The target is [ribosomal protein bS18]-alanine N-acetyltransferase from Haliea.

Target sequence: MSPVIRPALPEDIPSMASLDAQASAWPWRESQYVRCCAVAEDASERALLLEVNGALQGFVVYAREFDDGSIYNIVVASSARRQGFGESLLQSAVDAMLATGARRCVLEVRKSNLPARRLYEQMGFHVDGLRRNYYPLPPGREDAVLMSLDL

Starting minibinder sequence: SFEELYRRLEERGYLPHAIERRKGRKRSLSFVADNERFRIVYDADSDEIELFGDLEDFLELLR

A model of the two together, with the target as the first chain:
């Protein structure tokens, strides 16, 4: 079965939110997907979906922020993990950022999210630093690891 | 203005945990509230602010 990567559309929002809720410990609310799924030529925030046989298996949300690209969210279905889909999605987002002239790609990730950090390192991201207590983790907070990839 | 927005977010306690970036005349501010990430980018040359996040949720933070 051949995976297909395509831009997200507004009608995809419920499926993305549902997948996120199933696959993530800290899912986004459905309303947070509105900007990245808006169809506009000059949109700063975008999303790409990965489908297998028409079924959503993962997605990536990314943006242009001045000269930088940024990864905002990456989700792969629990049943679809370890098939390279995260790498494919991330590479596609990076390629899109590069095509628009981005000079580097930046991101923040929970310190404890070792699978995502490993994926980013495998793709060539390096650690830029740490922002203490960036993420909620009731009853406290969790550090963010800041990472970047030079383009 | 961006400085007024910055001050209001500071008053509400969001800045101690924020990521701030500055690149020339551009600034960005990122923070997480109620498991929702907000990012504000500001370009001093154009005096434009762009919010990456749900606007209604963001405005609620400022009330």
């Amino acid at each position: 079965m051949s995976p297909v990567i395509r831009p997200a559309l507004p009608e995809d929002i419920p499926s993305m939110a549902s997948l996120d809720a199933q696959a993530s410990a800290w899912p986004w609310r459905e309303s947070q997907y509105v900007r990245c799924c808006a169809v506009a030529e000059d949109a700063s925030e975008r999303a790409l979906l990965l489908e297998v046989n028409g079924a959503l298996q993962g997605f990536v949300v990314y943006a242009r922020e001045f000269d930088d690209g940024s990864i905002y969210n990456i989700v792969v279905a629990s049943s679809a993990r370890r098939q390279g889909f995260g790498e494919s999605l991330l590479q596609s987002a990076v390629d899109a950022m590069l095509a628009t002239g981005a000079r580097r790609c930046v991101l923040e990730v929970r310190k404890s999210n070792l699978p995502a950090r490993r994926l980013y390192e495998q793709m060539g991201f390096h650690v830029d630093g740490l922002r203490r207590n960036y993420y909620p983790l009731p009853p406290g907070r969790e550090d963010a690891v800041l990472m970047s990839l030079d383009l | 203005s961006f400085e007024e927005l910055y001050r209001r977010l500071e008053e509400r306690g969001y800045l101690p945990h924020a990521i701030e970036r500055r690149k020339g005349r551009k600034r960005s501010l990122s923070f997480v509230a109620d498991n929702e990430r907000f990012r504000i980018v500001y370009d001093a040359d154009s005096d434009e602010i762009e919010l990456f996040g749900d606007l209604e949720d963001f405005l609620e933070l400022l009330r």

All structures and effects on binding described here are computed predictions, not measurements.

## Mutant 1: S30T

S30T gives a large predicted loss relative to the starting design, which serves as the parent until a mutant improves on it. Ser30, in the binder's second strand, rests against target Tyr134, whereas the threonine mutant cannot be placed reliably on the target. Threonine keeps the hydroxyl and adds only a methyl group, which suggests little room for extra bulk here.

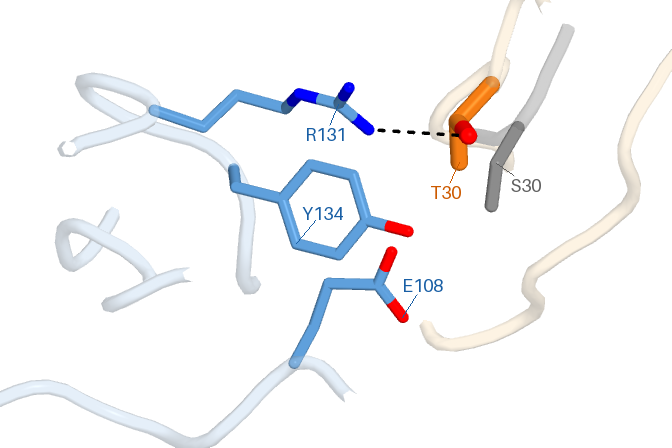
S30T is shown with target Glu108, Arg131 and Tyr134, with the old side chain in gray, the new one in orange and target residues in blue. In every panel, a dashed line is a polar contact in that particular model; the discussion ignores those that don't recur across predictions.

## Mutant 2: L51E

L51E leads to a predicted loss and is not kept. In the parent, Leu51 of the fourth strand hydrogen bonds to target Arg35 through its backbone; the mutant's binding mode is uncertain. Glutamate could in principle make the same backbone bond, so this contact does not explain the result.

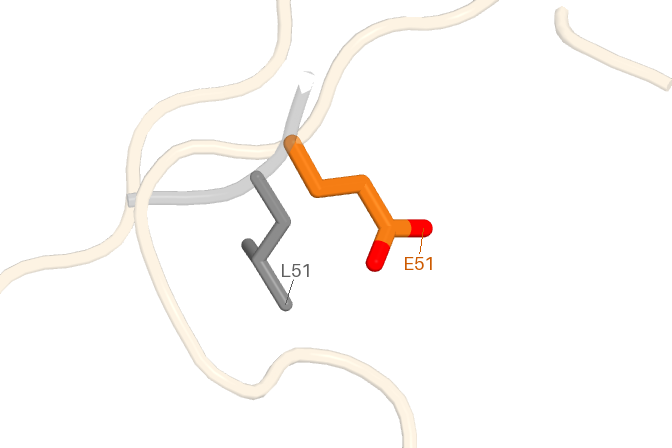
L51E is shown with no target residue near enough to be drawn.

## Mutant 3: R39Y

With R39Y, the predicted loss is large. Arg39, in the binder's third strand, forms salt bridges with target Glu65 and Glu108, lies against Glu65 and hydrogen bonds to target Ser70. The mutant yields no dependable model of the complex. Neutral tyrosine cannot form salt bridges and probably leaves this acidic patch without an important countercharge. Arg39 is retained.

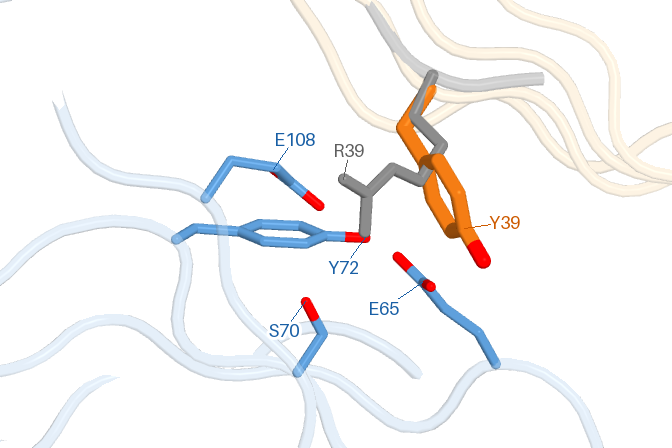
R39Y is overlaid on the parent's pose, with target Glu65, Ser70, Tyr72 and Glu108.

## Mutant 4: V32P

V32P produces a large predicted loss. The parent's Val32, in the second strand, nestles against Tyr134, Tyr135 and Pro136 in a target loop, but with proline the interface is poorly defined. Proline lacks a backbone amide hydrogen and restricts the chain's geometry, so it may distort the strand that presents this nonpolar contact. The parent is unchanged.

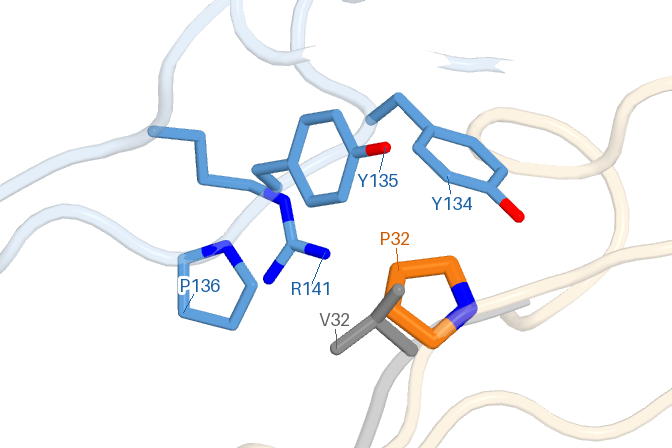
V32P appears beside target Tyr134, Tyr135, Pro136 and Arg141.

## Mutant 5: R27L

R27L results in a large predicted loss and is discarded. Binder Arg27, in the second strand, only grazes target Phe66, and the leucine mutant has no reliable bound arrangement. So marginal a contact does not account for the outcome, although an effect on the binder's own fold is possible.

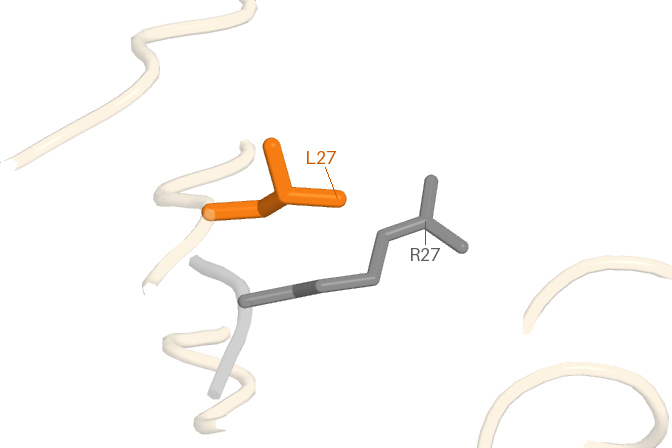
R27L is shown alone, as no target residue lies close enough to be drawn.

## Mutant 6: A18W+F52W

Together, A18W+F52W bring a large predicted loss. In the parent, loop residue Ala18 makes a backbone hydrogen bond to target Arg131, while Phe52 of the fourth strand fits against target Ser44, Glu45, Ala63, Glu65 and Tyr72. The mutant cannot be positioned with confidence. Tryptophan may be too bulky at either site, but the two effects cannot be separated, and neither mutation is kept.

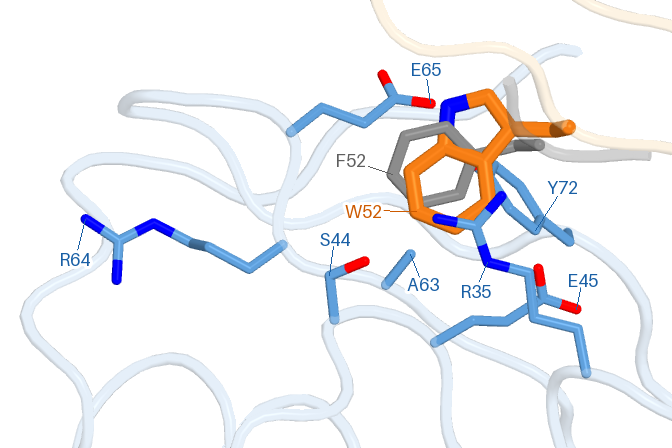
F52W is shown among target Arg35, Ser44, Glu45, Ala63, Arg64, Glu65 and Tyr72.

## Mutant 7: N35D+F52K

N35D+F52K registers a predicted loss, leaving the parent in place. Asn35, in a binder loop, has only glancing contact with target Trp26, Gln32, Arg110 and Pro136, whereas binder Phe52 is well packed. The mutant's contacts are uncertain. Exchanging an aromatic ring for a flexible, charged lysine plausibly costs that packing, though the new aspartate may also contribute.

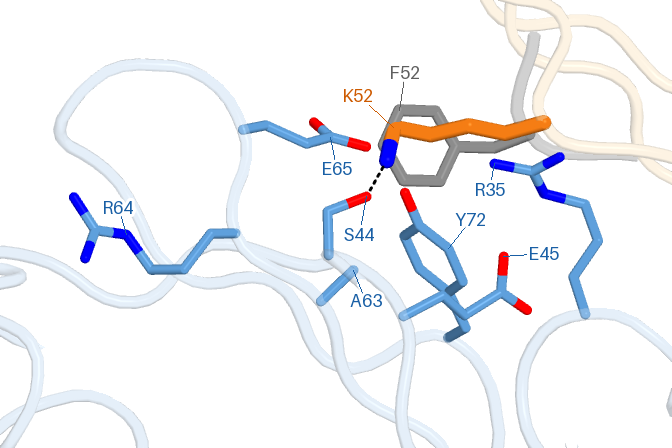
F52K is drawn with nearby target residues, including Ser44, Glu45, Ala63, Glu65 and Tyr72.

## Mutant 8: F52P

F52P alone causes a predicted loss. It removes the ring that lay against the target's strands around Ala63 and Tyr72, and no convincing complex emerges. This single mutation supports keeping binder Phe52, although it cannot distinguish lost packing from proline's possible disruption of the fourth strand.

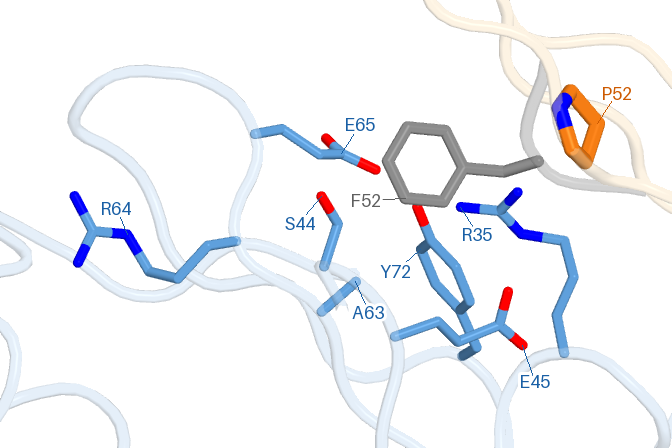
F52P is superimposed on the parent's pose, near target Ser44, Glu45, Ala63, Glu65 and Tyr72.

## Mutant 9: L15M+F52P

For L15M+F52P, the outcome is a predicted loss. Binder loop residue Leu15 merely brushes target Arg131 in the parent, and the mutant's placement is unresolved. Since F52P is unfavorable by itself, it could account for the result, and methionine offers no evident rescue. Both mutations are dropped.

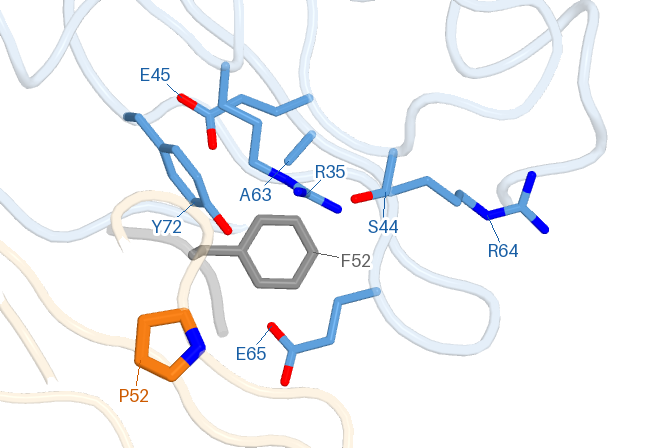
F52P in the double mutant is shown near target Ser44, Glu45, Ala63, Glu65 and Tyr72.

## Mutant 10: S30F

S30F incurs a large predicted loss. A bulky ring replaces the binder's small serine beside target Tyr134, and the model no longer settles on a trustworthy interface. Threonine and phenylalanine differ in polarity but are both larger than serine, so crowding is the simplest shared explanation. Ser30 stays.

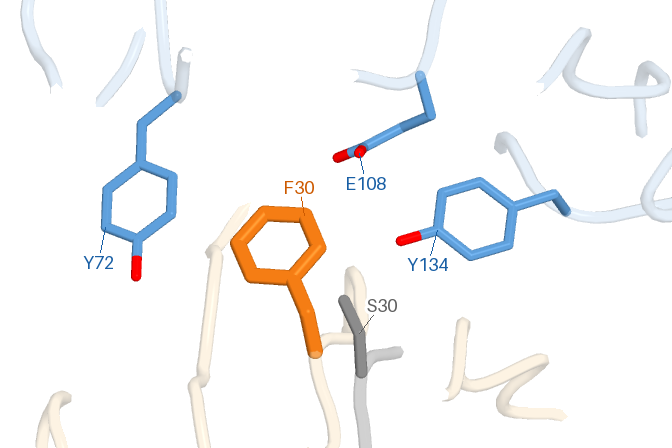
S30F is shown with target Tyr72, Glu108 and Tyr134.

## Mutant 11: P16Q

P16Q gives a predicted gain, and this mutant becomes the parent. Gln16 keeps the backbone hydrogen bond that proline made from this binder loop to target Arg131. Its neighbor His17 trades a hydrogen bond to the backbone of target Asn133 for one from its own backbone to Arg131. Farther away, binder Arg37 gains a salt bridge with target Glu65 and a hydrogen bond to target Tyr72, while target Glu108 loses its packing with binder Ile19 and its salt bridge with binder Arg21. Because the contact at position 16 is unchanged, the benefit is probably indirect, perhaps from a less constrained loop.

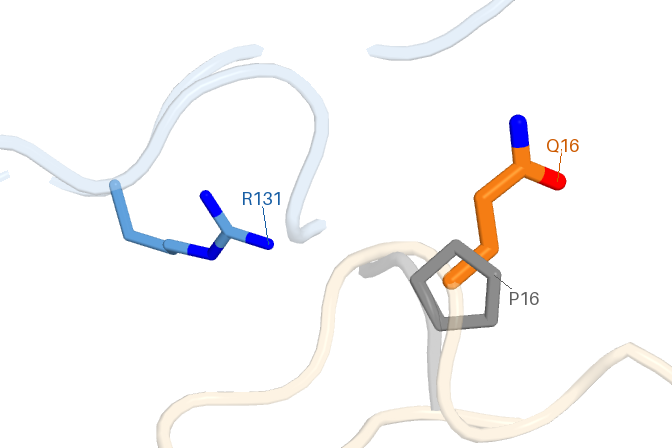
P16Q appears next to target Arg131.

## Mutant 12: I19W

I19W yields a predicted loss against the new parent. Ile19, in the binder's first strand, sits against target Arg131, Tyr134 and Leu146; tryptophan keeps Arg131 and Leu146 but loses Tyr134. The hydrogen bonds from binder Gln16 to Arg131 and from binder Arg37 to target Tyr72 also disappear. The broad indole seems to fit this site less well than compact isoleucine, which is retained.

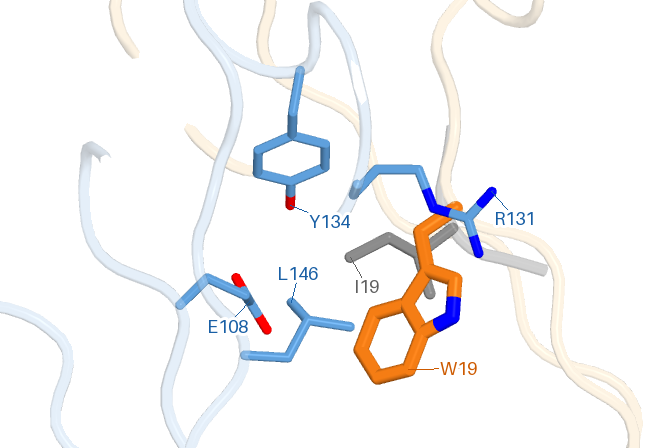
I19W is shown with target Glu108, Arg131, Tyr134 and Leu146.

## Mutant 13: V32S

V32S leads to a large predicted loss and is set aside. Binder Ser32 still touches target Pro136 but gives up valine's contacts with Tyr134 and Tyr135, and the binder shifts on the target. Binder Ile19 and Arg21 pick up contacts with target Glu108, and Arg21 with target Val106. Meanwhile, binder Asp34, Glu36 and Arg37 lose interactions with target Arg29, Gln32 and Glu65, respectively. A small polar side chain probably offers too little nonpolar surface to hold the tyrosines.

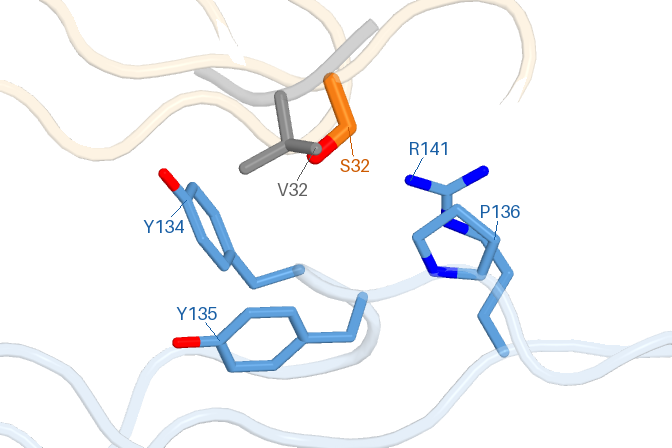
V32S is drawn beside target Tyr134, Tyr135, Pro136 and Arg141.

## Mutant 14: I19M+R37E

The pair I19M+R37E shows a large predicted loss. In the parent, Ile19 contacts target Arg131, Tyr134 and Leu146, and third-strand Arg37 forms salt bridges with target Glu65 and Glu108 and a hydrogen bond to target Tyr72. No reliable contacts can be assigned to the mutant. Repulsion between the new glutamate and the acidic patch is a likely cause, but methionine's share is unknown. Neither mutation is carried forward.

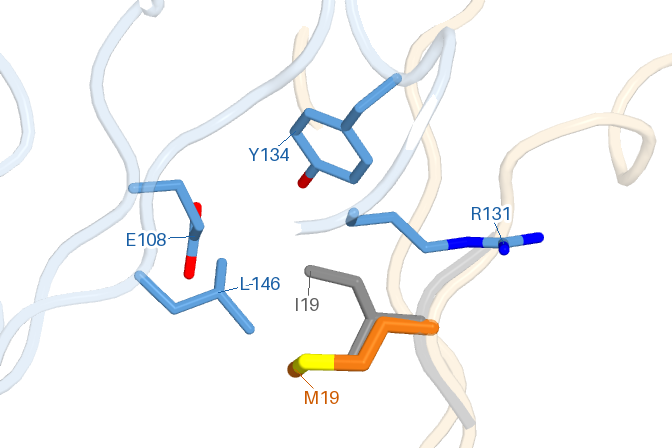
I19M is overlaid on the parent's pose, with target Glu108, Arg131, Tyr134 and Leu146.

## Mutant 15: I19R

I19R comes out as a predicted loss. Binder Arg19 keeps contact with target Leu146 and adds packing and a salt bridge with target Glu108, but no longer rests on target Arg131 or Tyr134. Binder Arg21 gains salt bridges with target Glu65 and Asp68, and binder Lys23 meets target Phe66. However, backbone hydrogen bonds are lost from binder Gln16 and His17 to Arg131, and from binder Asp34 to target Arg29. The added charge pairs apparently do not make up for the lost packing and hydrogen bonds, and Ile19 remains.

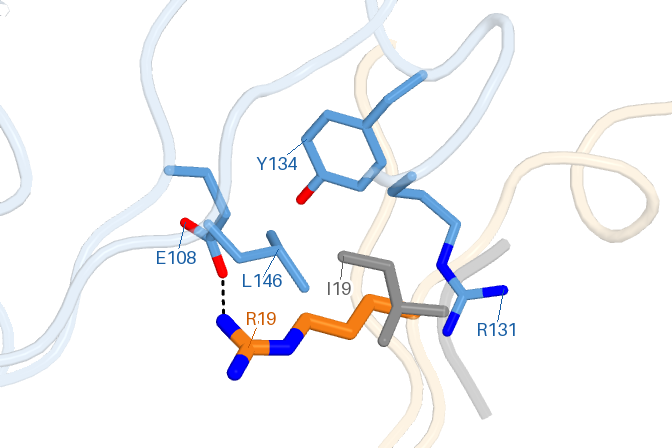
I19R appears among target Glu108, Arg131, Tyr134 and Leu146.

## Mutant 16: G53A

G53A produces a predicted gain and joins P16Q in the parent. Gly53, in the loop after the binder's fourth strand, hardly reaches target Arg35, whereas Ala53 makes a backbone hydrogen bond to it. Packing is also gained between binder Ser30 and target Tyr134, and between binder Arg37 and target Tyr72. Alanine allows fewer backbone conformations than glycine and may hold the loop in a shape suited to the new bond.

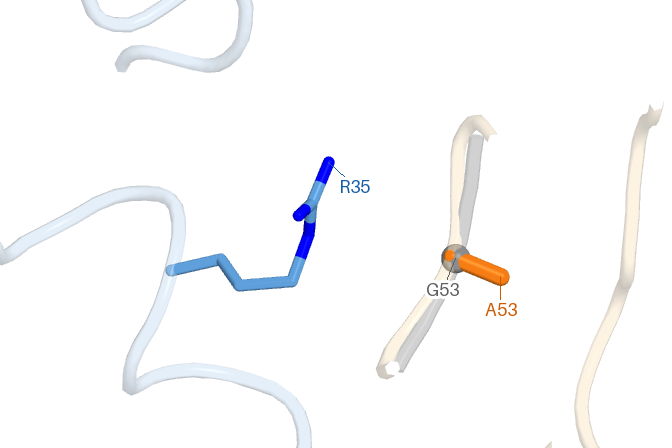
G53A is shown with target Arg35.

## Mutant 17: V32W+N35W

With V32W+N35W there is a predicted gain, and both mutations are kept. Binder Trp32 preserves valine's contacts with target Tyr134, Tyr135 and Pro136. Where binder Asn35 only skimmed the surface, Trp35 lies against target Trp26, Pro136 and Pro138, whose rings are natural partners for an indole.

Elsewhere, binder Ser30 gains a hydrogen bond to target Tyr134, and binder Arg39 and Val41 add packing against target Tyr72 and Glu65, respectively. Binder Arg37 loses its hydrogen bond to Tyr72, and binder Glu50 and Phe52 no longer rest against target Phe66. Broader nonpolar coverage of the target's loops may explain the gain, but neither tryptophan can be credited alone.

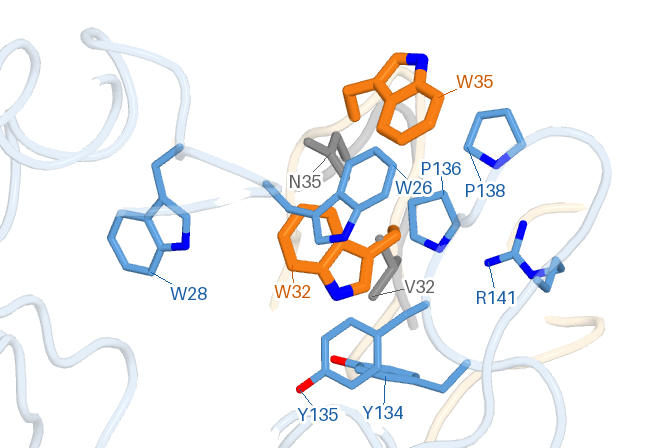
V32W+N35W is shown with target Trp26, Trp28, Tyr134, Tyr135, Pro136, Pro138 and Arg141.

## Final design

The best design overall carries P16Q+V32W+N35W+G53A. It shows a large predicted gain over the starting design, and its interface is modelled with confidence.

Final sequence: SFEELYRRLEERGYLQHAIERRKGRKRSLSFWADWERFRIVYDADSDEIELFADLEDFLELLR

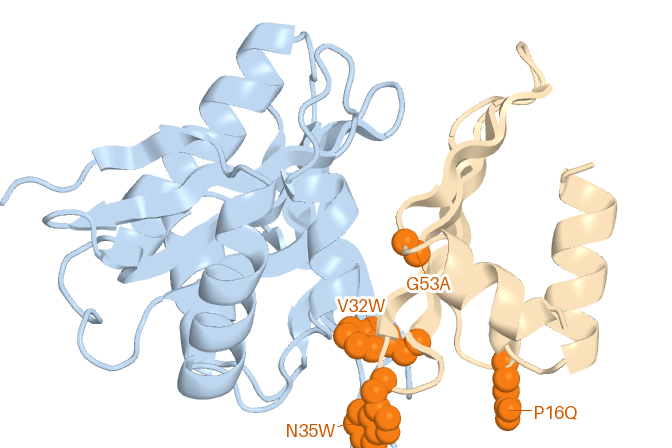
The final complex is shown with the target in pale blue, the binder in pale orange and the side chains that differ from the start as orange spheres.

## What the predictions favor

The predictions favor a binder whose strands present positive charge to the target's acidic patch, flanked by nonpolar contacts. Binder Arg39 pairs with target Glu65 and Glu108, with Arg37 and the aromatic Phe52 alongside it against target Tyr72. Around target Tyr134, the preferred binder residues are a compact hydrophobic isoleucine at 19, a small serine at 30 and a nonpolar side chain at 32. Tryptophans at 32 and 35, tested only together, extend this surface toward target Trp26 and Pro138. In the binder's loops, Gln16 and Ala53 are favored over proline and glycine, and bond through their backbones to target Arg131 and Arg35.

The predictions argue against enlarging binder Ser30, placing proline at strand positions 32 or 52, or introducing serine at 32, tyrosine at 39, or tryptophan or arginine at 19. Glutamate at 37 and lysine or tryptophan at 52 are suspect, though seen only in double mutants. Binder Arg27 and Leu51 are also best retained, even though their modelled contacts do not reveal why.